Engineer: The surface this antibody Fv covers is a glutamate-rich helix and the turn after it, on a putative ubiquitin from Trypanosoma.

The target is: MLLKVKTVSNKVIQITSLTDDNTIAELKGKLEESEGIPGNMIRLVYQGKQLEDEKRLKDYQMSAGATFHMVVALRAGC

The starting design is: VH: QVQLVQSGAEVKKPGSSVKVSCKASGGTFTDYVMHWVRQAPGQGLEWIGRIDPEDGETNYNQKFKGRATITADKSTSTAYMELSSLRSEDTAVYYCARGILKPPPNFAYWGQGTLVTVSS VL: QIQLTQSPSSLSASVGDRVTITCSASSSVYSIYWYQQKPGKAPKAWIYYASELESGVPSRFSGSGSGTDYTLTISSLQPEDFATYYCQQRTPKGTTFGGGTKVEIK

Predicted complex (target, then binder):
Amino acid sequence: MLLKVKTVSNKVIQITSLTDDNTIAELKGKLEESEGIPGNMIRLVYQGKQLEDEKRLKDYQMSAGATFHMVVALRAGC
Amino acid sequence: QVQLVQSGAEVKKPGSSVKVSCKASGGTFTDYVMHWVRQAPGQGLEWIGRIDPEDGETNYNQKFKGRATITADKSTSTAYMELSSLRSEDTAVYYCARGILKPPPNFAYWGQGTLVTVSS
Amino acid sequence: QIQLTQSPSSLSASVGDRVTITCSASSSVYSIYWYQQKPGKAPKAWIYYASELESGVPSRFSGSGSGTDYTLTISSLQPEDFATYYCQQRTPKGTTFGGGTKVEIK
């Protein structure tokens, strides 16, 4: 399904290779592969909530065309 | 367990093309990006490019100037790298490599390598 | 495209020595990955995110650095550590490897 990830600079990254059974960790893996940002520095926000790595896309009731916001942490775990 | 098995060694003439295959087993083929890396004798590693087998999206090292073509066949779980207009400096061992669909997607799995020799 | 310069290109050291290998990027990168390669073998993933050891990597290995300057250190060199070590970076434009550092045991 189509997922859109928007950065603070308003860049939009499109991910099309995942389904709603995939985890947030797997989405971060796709983002790291395409953007070179370490996955542990990626924070994803959807509808005002920070997404948890072990949860699946369907756990957040996402549909095709969902837009996520990405924030890059200054260091891992912050 | 993920395994990557590559096609056998090839001897090619300058100006010709080579197509190396990489068959994946032990996982879901479309979940992982496949990378191609080469190593000339006594030299370092050189990234050629990558393909996402799910949607066929590719990205290439600019050095190859459109000479490299990376494809994937979902039905056989096989990725291919074709290099055209071969020159003697293309003599190298060619590897396929992949990570897992989680951070970090470093190259955890490598094929055994395919020696391509370009000589007149 | 980001260039990675490894130093030294080769070194010889005795068992028990402390060995340091550097990797310098032509512009800032988020992180560096390290691979170990023995002759006739495919490379092995060794260190990720600059400092995190892959499973099975001995604790005598460590990595550090940020921005443009990164290091791999072996605190007490062992005979099995004879190999060539490569750094790697990733960007949206692709990935590159350093030229490698060959570690030889005296």

How do they meet?

Analyst: All structures and outcomes here are computed predictions, untested by experiment. Numbering is sequential along each chain; binder residues carry VH or VL, and the rest are the target's. Target Glu32 takes hydrogen bonds from VL Tyr33 and VL Tyr49, while Glu33 meets VH His35, VH Arg50 and VL Arg90.

Engineer: The first variant swaps VH Pro103 to Thr and VL Tyr49 to Met. What happens?

Analyst: The proline, in CDR-H3, rests on Lys28, Gly29 and Gly39. The tyrosine, in CDR-L2, lies against Pro38 and Asn40 and hydrogen-bonds to Glu32 and the Gly39 backbone. Predicted binding is sharply reduced, and no reliable pose emerges. Losing either ring could be responsible.

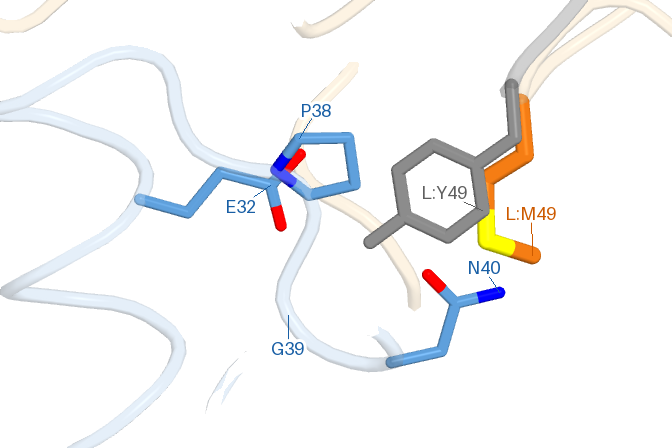
VL Tyr49 to Met, overlaid on the earlier pose, with the old side chain gray, the new one orange and target Glu32, Pro38, Gly39 and Asn40 blue. Only one of the repeated predictions is pictured each time, with dashes for its possible hydrogen bonds; only those that persist from model to model count as bonds in the text.

Engineer: What about VH Ile100 to Gly with VL Glu52 to Lys?

Analyst: Neither original residue keeps steady contact with the target. Predicted binding is essentially unchanged, so the start remains the running best. The glycine makes no lasting contact and the lysine only grazes Asn40, suggesting that both positions are peripheral.

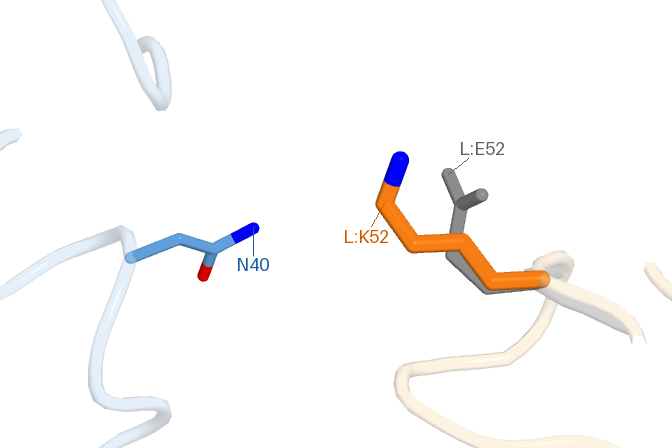
VL Glu52 to Lys, with target Asn40.

Engineer: Next come VH Leu101 to Ile, VH Pro103 to Gly, VH Pro105 to Arg and VL Ser31 to Ala.

Analyst: The leucine leans on Glu26 and Lys30, VH Pro103 on Lys28, Gly29 and Gly39, and VH Pro105 on Glu32 and Glu33; the serine brushes Pro38. This variant ranks worse. The arginine bonds to the helix, but the isoleucine disengages, the glycine hardly reaches the target, and CDR-H2 loses Thr16, Ser17 and Lys30. The altered CDR-H3 probably seats the binder less well.

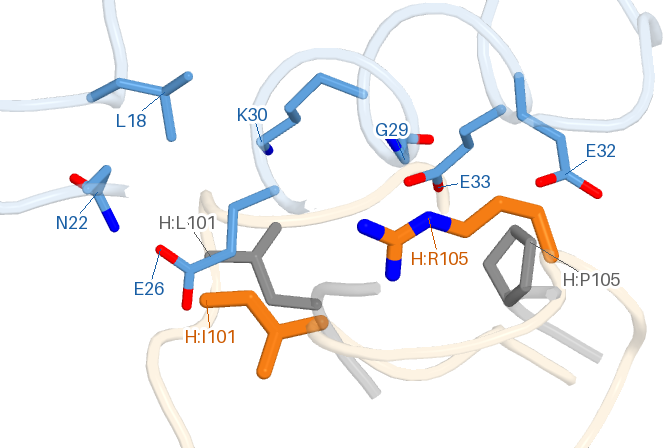
VH Pro105 to Arg and VH Leu101 to Ile, with target Glu26, Gly29, Lys30, Glu32 and Glu33.

Engineer: And VH Val33 to Thr, VH Pro103 to Ile, VH Pro105 to Arg and VL Arg90 to Leu?

Analyst: Both prolines lie along the helix, the valine touches Glu33, and VL Arg90 forms a salt bridge with that glutamate. The modelled interaction gets far weaker, with no dependable placement. Removing a charge partner of Glu33 is a plausible cause, though the swaps cannot be separated.

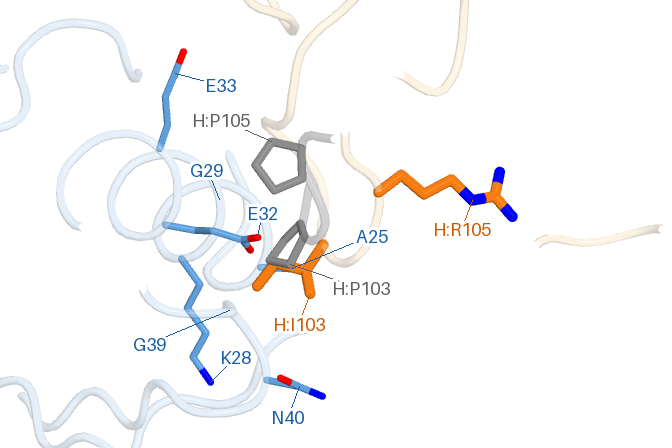
VH Pro103 to Ile and VH Pro105 to Arg, with target Lys28, Gly29, Glu32 and Glu33.

Engineer: How does VH Lys102 to Arg with VL Tyr49 to Trp fare?

Analyst: The lysine lies against Glu26, and the tyrosine spans Glu32, Pro38, Gly39 and Asn40. Predicted binding is improved, and both swaps enter the running best. The arginine settles on Ala25. Tryptophan gives up the Gly39 bond but keeps the Glu32 bond and the packing, and VL Ser31 closes onto Pro38. A broader ring that still donates a hydrogen bond may suit this patch, although the arginine could share the credit.

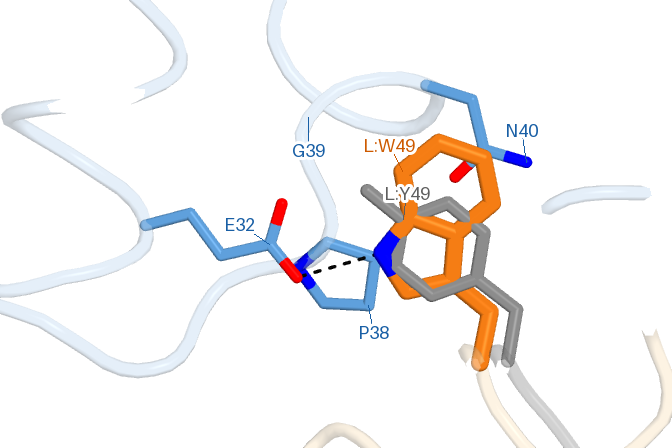
VL Tyr49 to Trp, with target Glu32, Pro38, Gly39 and Asn40.

Engineer: Now take VH Glu54 to Thr, VH Arg102 to His, VL Tyr30 to Leu and VL Tyr33 to Arg.

Analyst: The glutamate touches Ser17 and the arginine Ala25. VL Tyr30 covers Gly36, Ile37, Pro38 and Val72, while VL Tyr33 bonds to Glu32. The result is inferior by the score. VL Arg33 makes a salt bridge with Glu32, but the histidine only skims Glu26 and VH Pro103 leaves Lys28 and Gly29. The new charge pair apparently cannot offset looser packing.

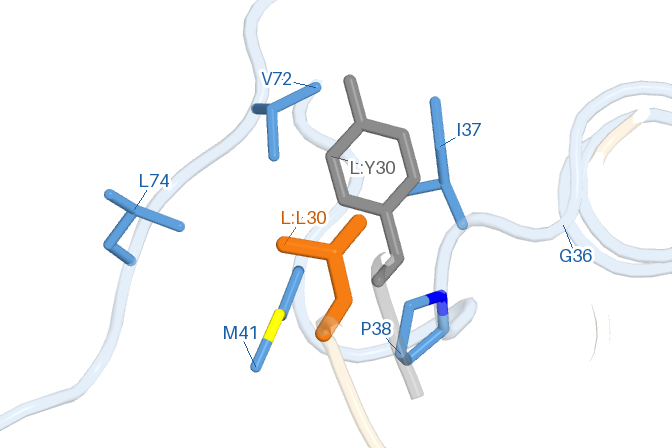
VL Tyr30 to Leu, with target Gly36, Ile37, Pro38, Met41, Val72 and Leu74.

Engineer: What does VL Tyr30 to Leu do alone?

Analyst: This CDR-L1 ring covers the largely nonpolar patch around Ile37 and Pro38. With the swap, predicted binding is reduced. Leucine holds those residues but misses Gly36 and Val72, and VH Pro103 slips off Lys28 and Gly39. In this setting, the smaller side chain seems to cover too little.

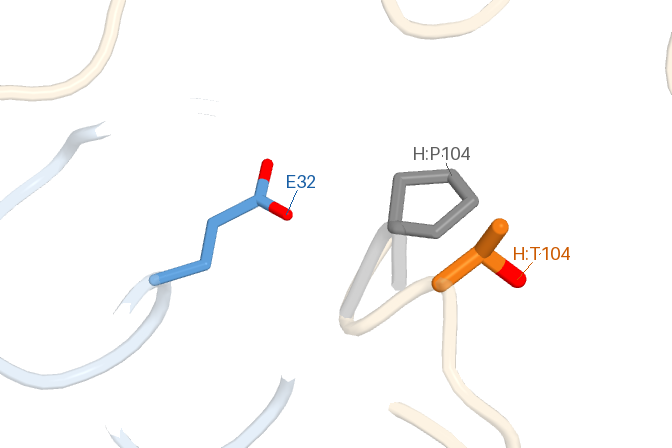
VH Pro104 to Thr, with target Glu32.

Engineer: And VH Pro104 to Thr with VL Ile32 to Val, which comes just before that lone leucine swap and starts from the same running best?

Analyst: The proline only brushes Glu32, and the isoleucine has no steady contact. The variant ranks about the same and is not kept. Neither new residue engages the target. VH His35 loses its Glu33 bond while VH Tyr32 gains packing there, so gains and losses may cancel. The lone leucine swap is not carried forward either.

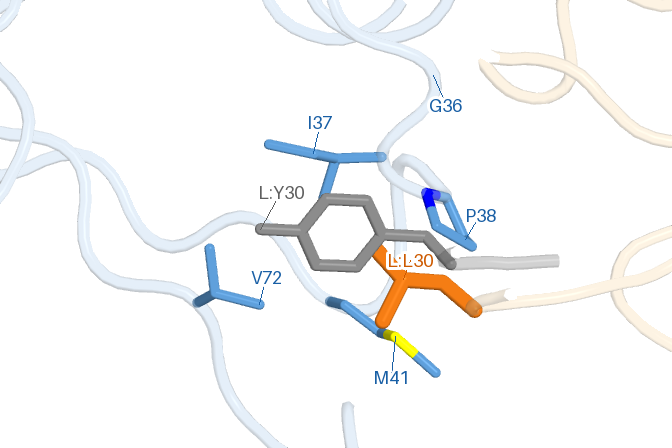
VL Tyr30 to Leu, with target Gly36, Ile37, Pro38, Met41 and Val72.

Engineer: How about VL Trp49 to Met?

Analyst: The tryptophan bonds to Glu32 and lies across Pro38 and Asn40. The modelled interaction becomes much weaker, leaving no trustworthy pose. Methionine is hydrophobic but offers neither a flat ring nor a hydrogen-bond donor, and this site probably needs one or both.

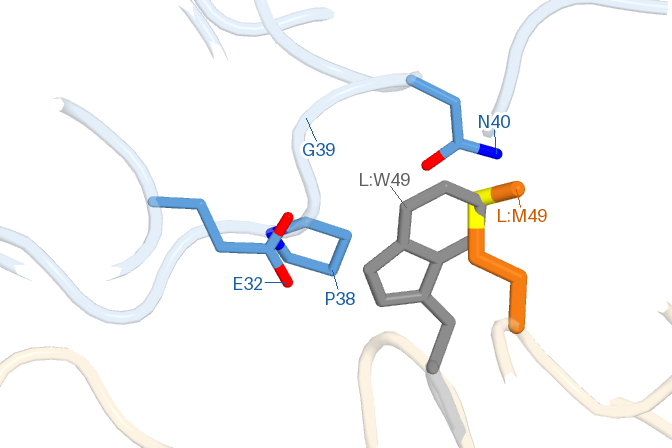
VL Trp49 to Met, with target Glu32, Pro38, Gly39 and Asn40.

Engineer: And VL Trp49 to Asn?

Analyst: The same contacts with Glu32, Pro38 and Asn40 are at stake. This ranks far worse, and the binder cannot be placed with confidence. Asparagine can donate a hydrogen bond, so polarity without the ring's reach and surface appears insufficient.

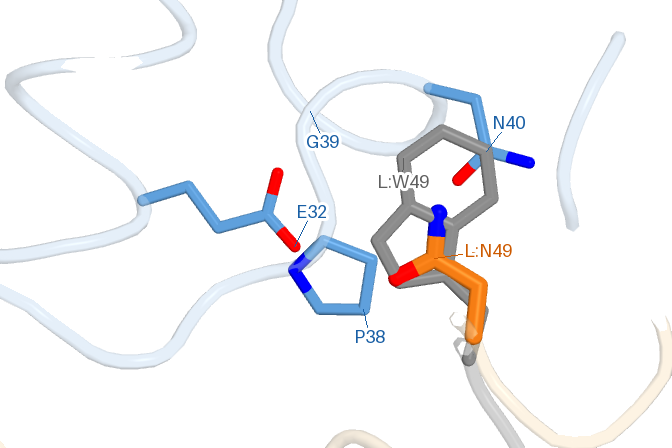
VL Trp49 to Asn, with target Glu32, Pro38, Gly39 and Asn40.

Engineer: What follows from VH Asp52 to Glu with VH Pro103 to Tyr?

Analyst: The aspartate, in CDR-H2, bonds to Ser17 and pairs with Lys30; the proline sits on Lys28, Gly29 and Gly39. Predicted binding is reduced. Glutamate keeps the salt bridge but drops Ser17, while tyrosine spreads to Ala25 and Asn40 and bonds to Asp53. The added contacts do not explain the decline; proline's hold on the loop's shape may matter more.

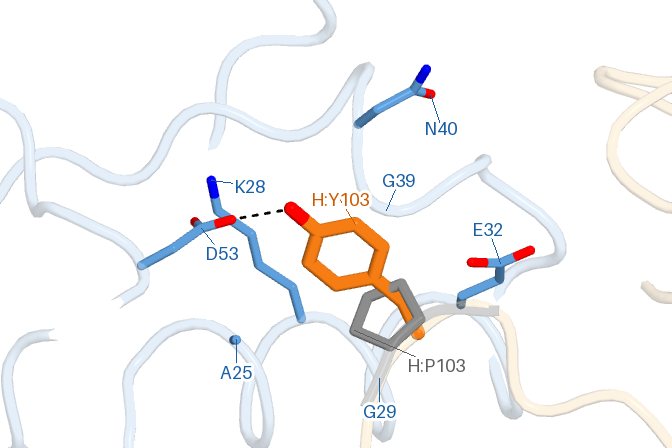
VH Pro103 to Tyr, with target Ala25, Lys28, Gly39, Asn40 and Asp53.

Engineer: Next is VH Asp31 to Gly.

Analyst: This CDR-H1 residue bonds to Lys30 through its backbone. The variant is superior by the score and becomes the running best. Glycine keeps that bond, so the contacts offer no explanation. Removing a negative charge near an acidic surface may help, as may a freer backbone.

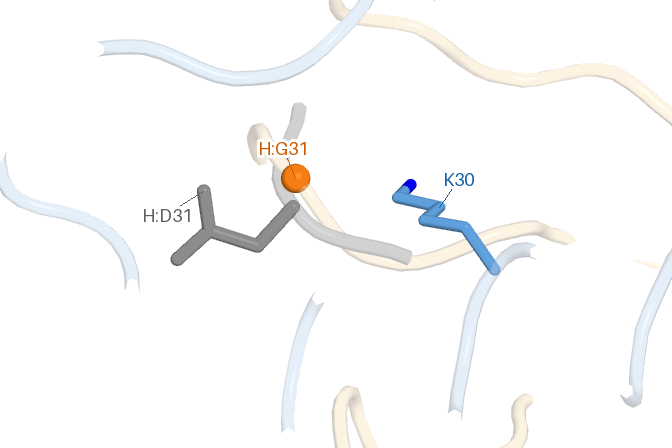
VH Asp31 to Gly, with target Lys30.

Engineer: Consider VH Val33 to Tyr, VH Pro103 to Met, VL Tyr30 to Val and VL Trp49 to Ala.

Analyst: In order, the originals touch Glu33; Lys28, Gly29 and Gly39; Gly36 through Pro38; and Glu32, Pro38 and Asn40. Predicted binding falls steeply, with no credible pose. Losing the tryptophan could be enough, given its single swaps, but the other changes may contribute.

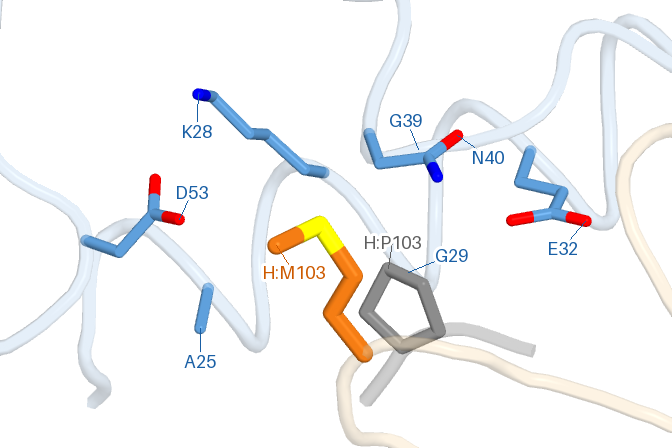
VH Pro103 to Met, with target Lys28, Gly29 and Gly39.

Engineer: What of VL Tyr30 to Leu with VL Trp49 to Tyr?

Analyst: The old rings flank Pro38, with the tyrosine also on Gly36 and Ile37 and the tryptophan on Glu32 and Asn40. The modelled interaction gets weaker. Leucine misses Gly36 and VL Ser31 loses its packing on Pro38, although VL Tyr49 bonds to Glu32 and Gly39. Leucine is unfavorable alone, so this does not show how much the tryptophan matters.

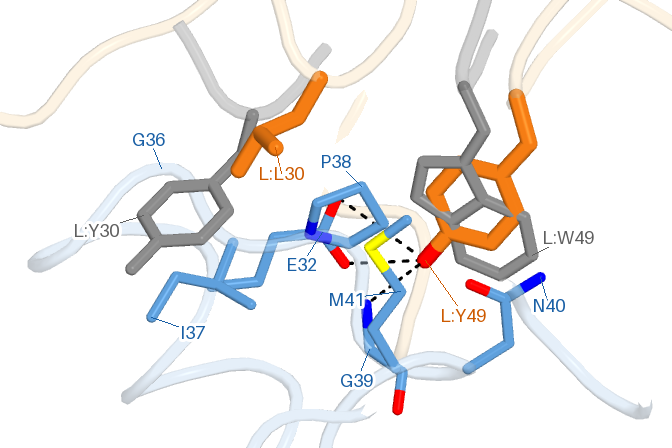
VL Trp49 to Tyr and VL Tyr30 to Leu, with target Glu32, Gly36, Ile37, Pro38 and Asn40.

Engineer: And VH Ile100 to Gly, VH Pro104 to Thr, VL Tyr30 to Leu and VL Gly94 to Ser?

Analyst: The isoleucine and the CDR-L3 glycine have no steady contacts, the proline grazes Glu32, and the tyrosine covers Gly36 through Pro38. This ranks better, and all four swaps join the running best. Threonine now bonds to Glu32, leucine meets Ile37, Pro38 and Met41, and VL Lys93 pairs backbone to backbone with Ser34. CDR-H2 gives up bonds to Thr16, Ser17 and Lys30. Since three of these swaps appear earlier without benefit, the loops may be settling differently in combination.

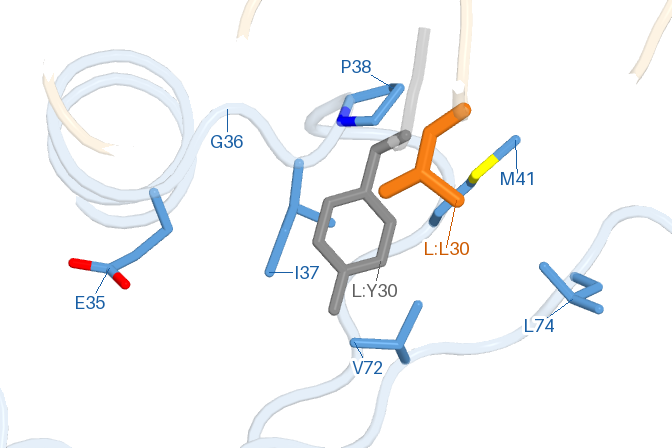
VL Tyr30 to Leu, with target Glu35, Gly36, Ile37, Pro38 and Met41.

Engineer: How does VH Leu101 to Thr with VL Leu30 to Phe do?

Analyst: The VH leucine rests on Glu26 and Lys30, the VL leucine on Ile37, Pro38 and Met41. By the score, the variant is inferior. Phenylalanine adds Val72, but the new threonine loses touch, and VH Thr104 and VH Pro105 let go of Glu32. As with isoleucine earlier, a side chain branched near the backbone may fit poorly at VH position 101.

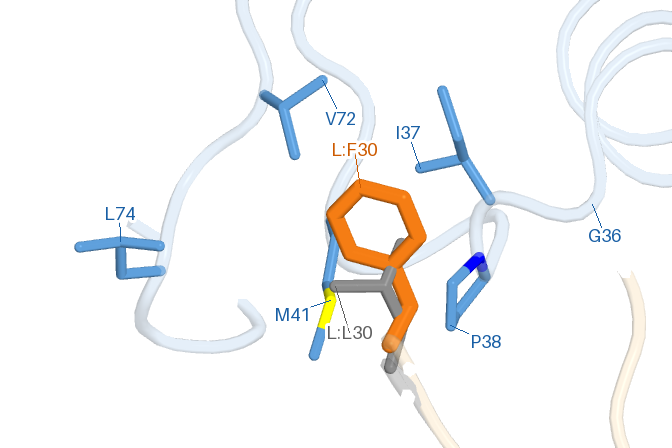
VL Leu30 to Phe, with target Ile37, Pro38, Met41 and Val72.

Engineer: What about VH Gly31 to Asp with VH Pro105 to Arg?

Analyst: The glycine's backbone bonds to Lys30, and the proline fits against Gly29, Glu32 and Glu33. Predicted binding is greatly reduced, and the pose is uncertain. Aspartate reverses an earlier gain and arginine may disturb the loop, though an earlier variant carrying it still finds a pose.

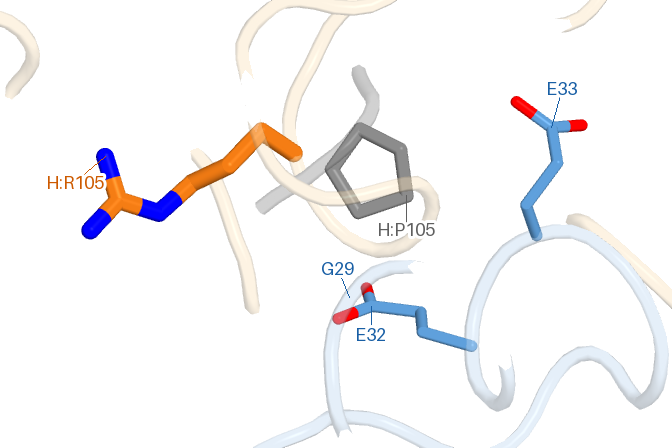
VH Pro105 to Arg, overlaid on the earlier pose, with target Gly29, Glu32 and Glu33.

Engineer: Which design is best overall?

Analyst: It combines VH Asp31 to Gly, VH Ile100 to Gly, VH Lys102 to Arg, VH Pro104 to Thr, VL Tyr30 to Leu, VL Tyr49 to Trp and VL Gly94 to Ser. It ranks far better than the start, with a confidently predicted interface.

Its sequence is: VH: QVQLVQSGAEVKKPGSSVKVSCKASGGTFTGYVMHWVRQAPGQGLEWIGRIDPEDGETNYNQKFKGRATITADKSTSTAYMELSSLRSEDTAVYYCARGGLRPTPNFAYWGQGTLVTVSS VL: QIQLTQSPSSLSASVGDRVTITCSASSSVLSIYWYQQKPGKAPKAWIYWASELESGVPSRFSGSGSGTDYTLTISSLQPEDFATYYCQQRTPKSTTFGGGTKVEIK

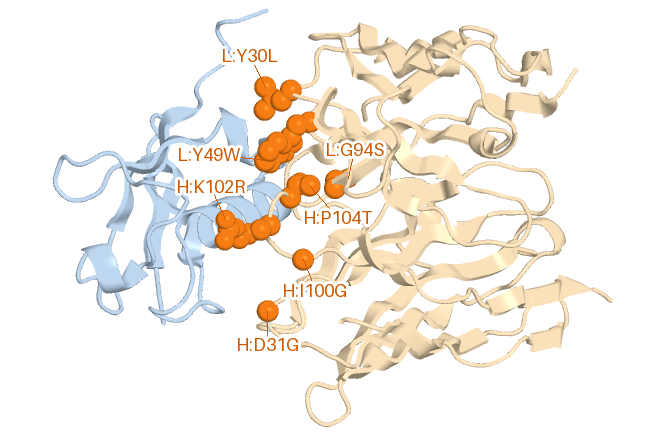
The whole final complex, with the target pale blue, the binder pale orange and side chains that differ from the start as orange spheres.

Engineer: So what does this target want from a binder?

Analyst: The predictions favor hydrogen-bond donors and positive charges around the helix's glutamates: VL Tyr33, VL Trp49 and VH Thr104 for Glu32, and VH His35, VH Arg50 and VL Arg90 for Glu33. The clearest preference is an aromatic donor at VL position 49. Glycine is preferred to aspartate at VH position 31. VL position 30 suits a hydrophobic side chain over Ile37 and Pro38, with leucine favored only alongside particular other swaps.

They argue against losing the ring at VL position 49. They also discourage replacing VH Leu101, VH Pro103 or VH Pro105, even for added contacts, although that evidence comes only from combined swaps.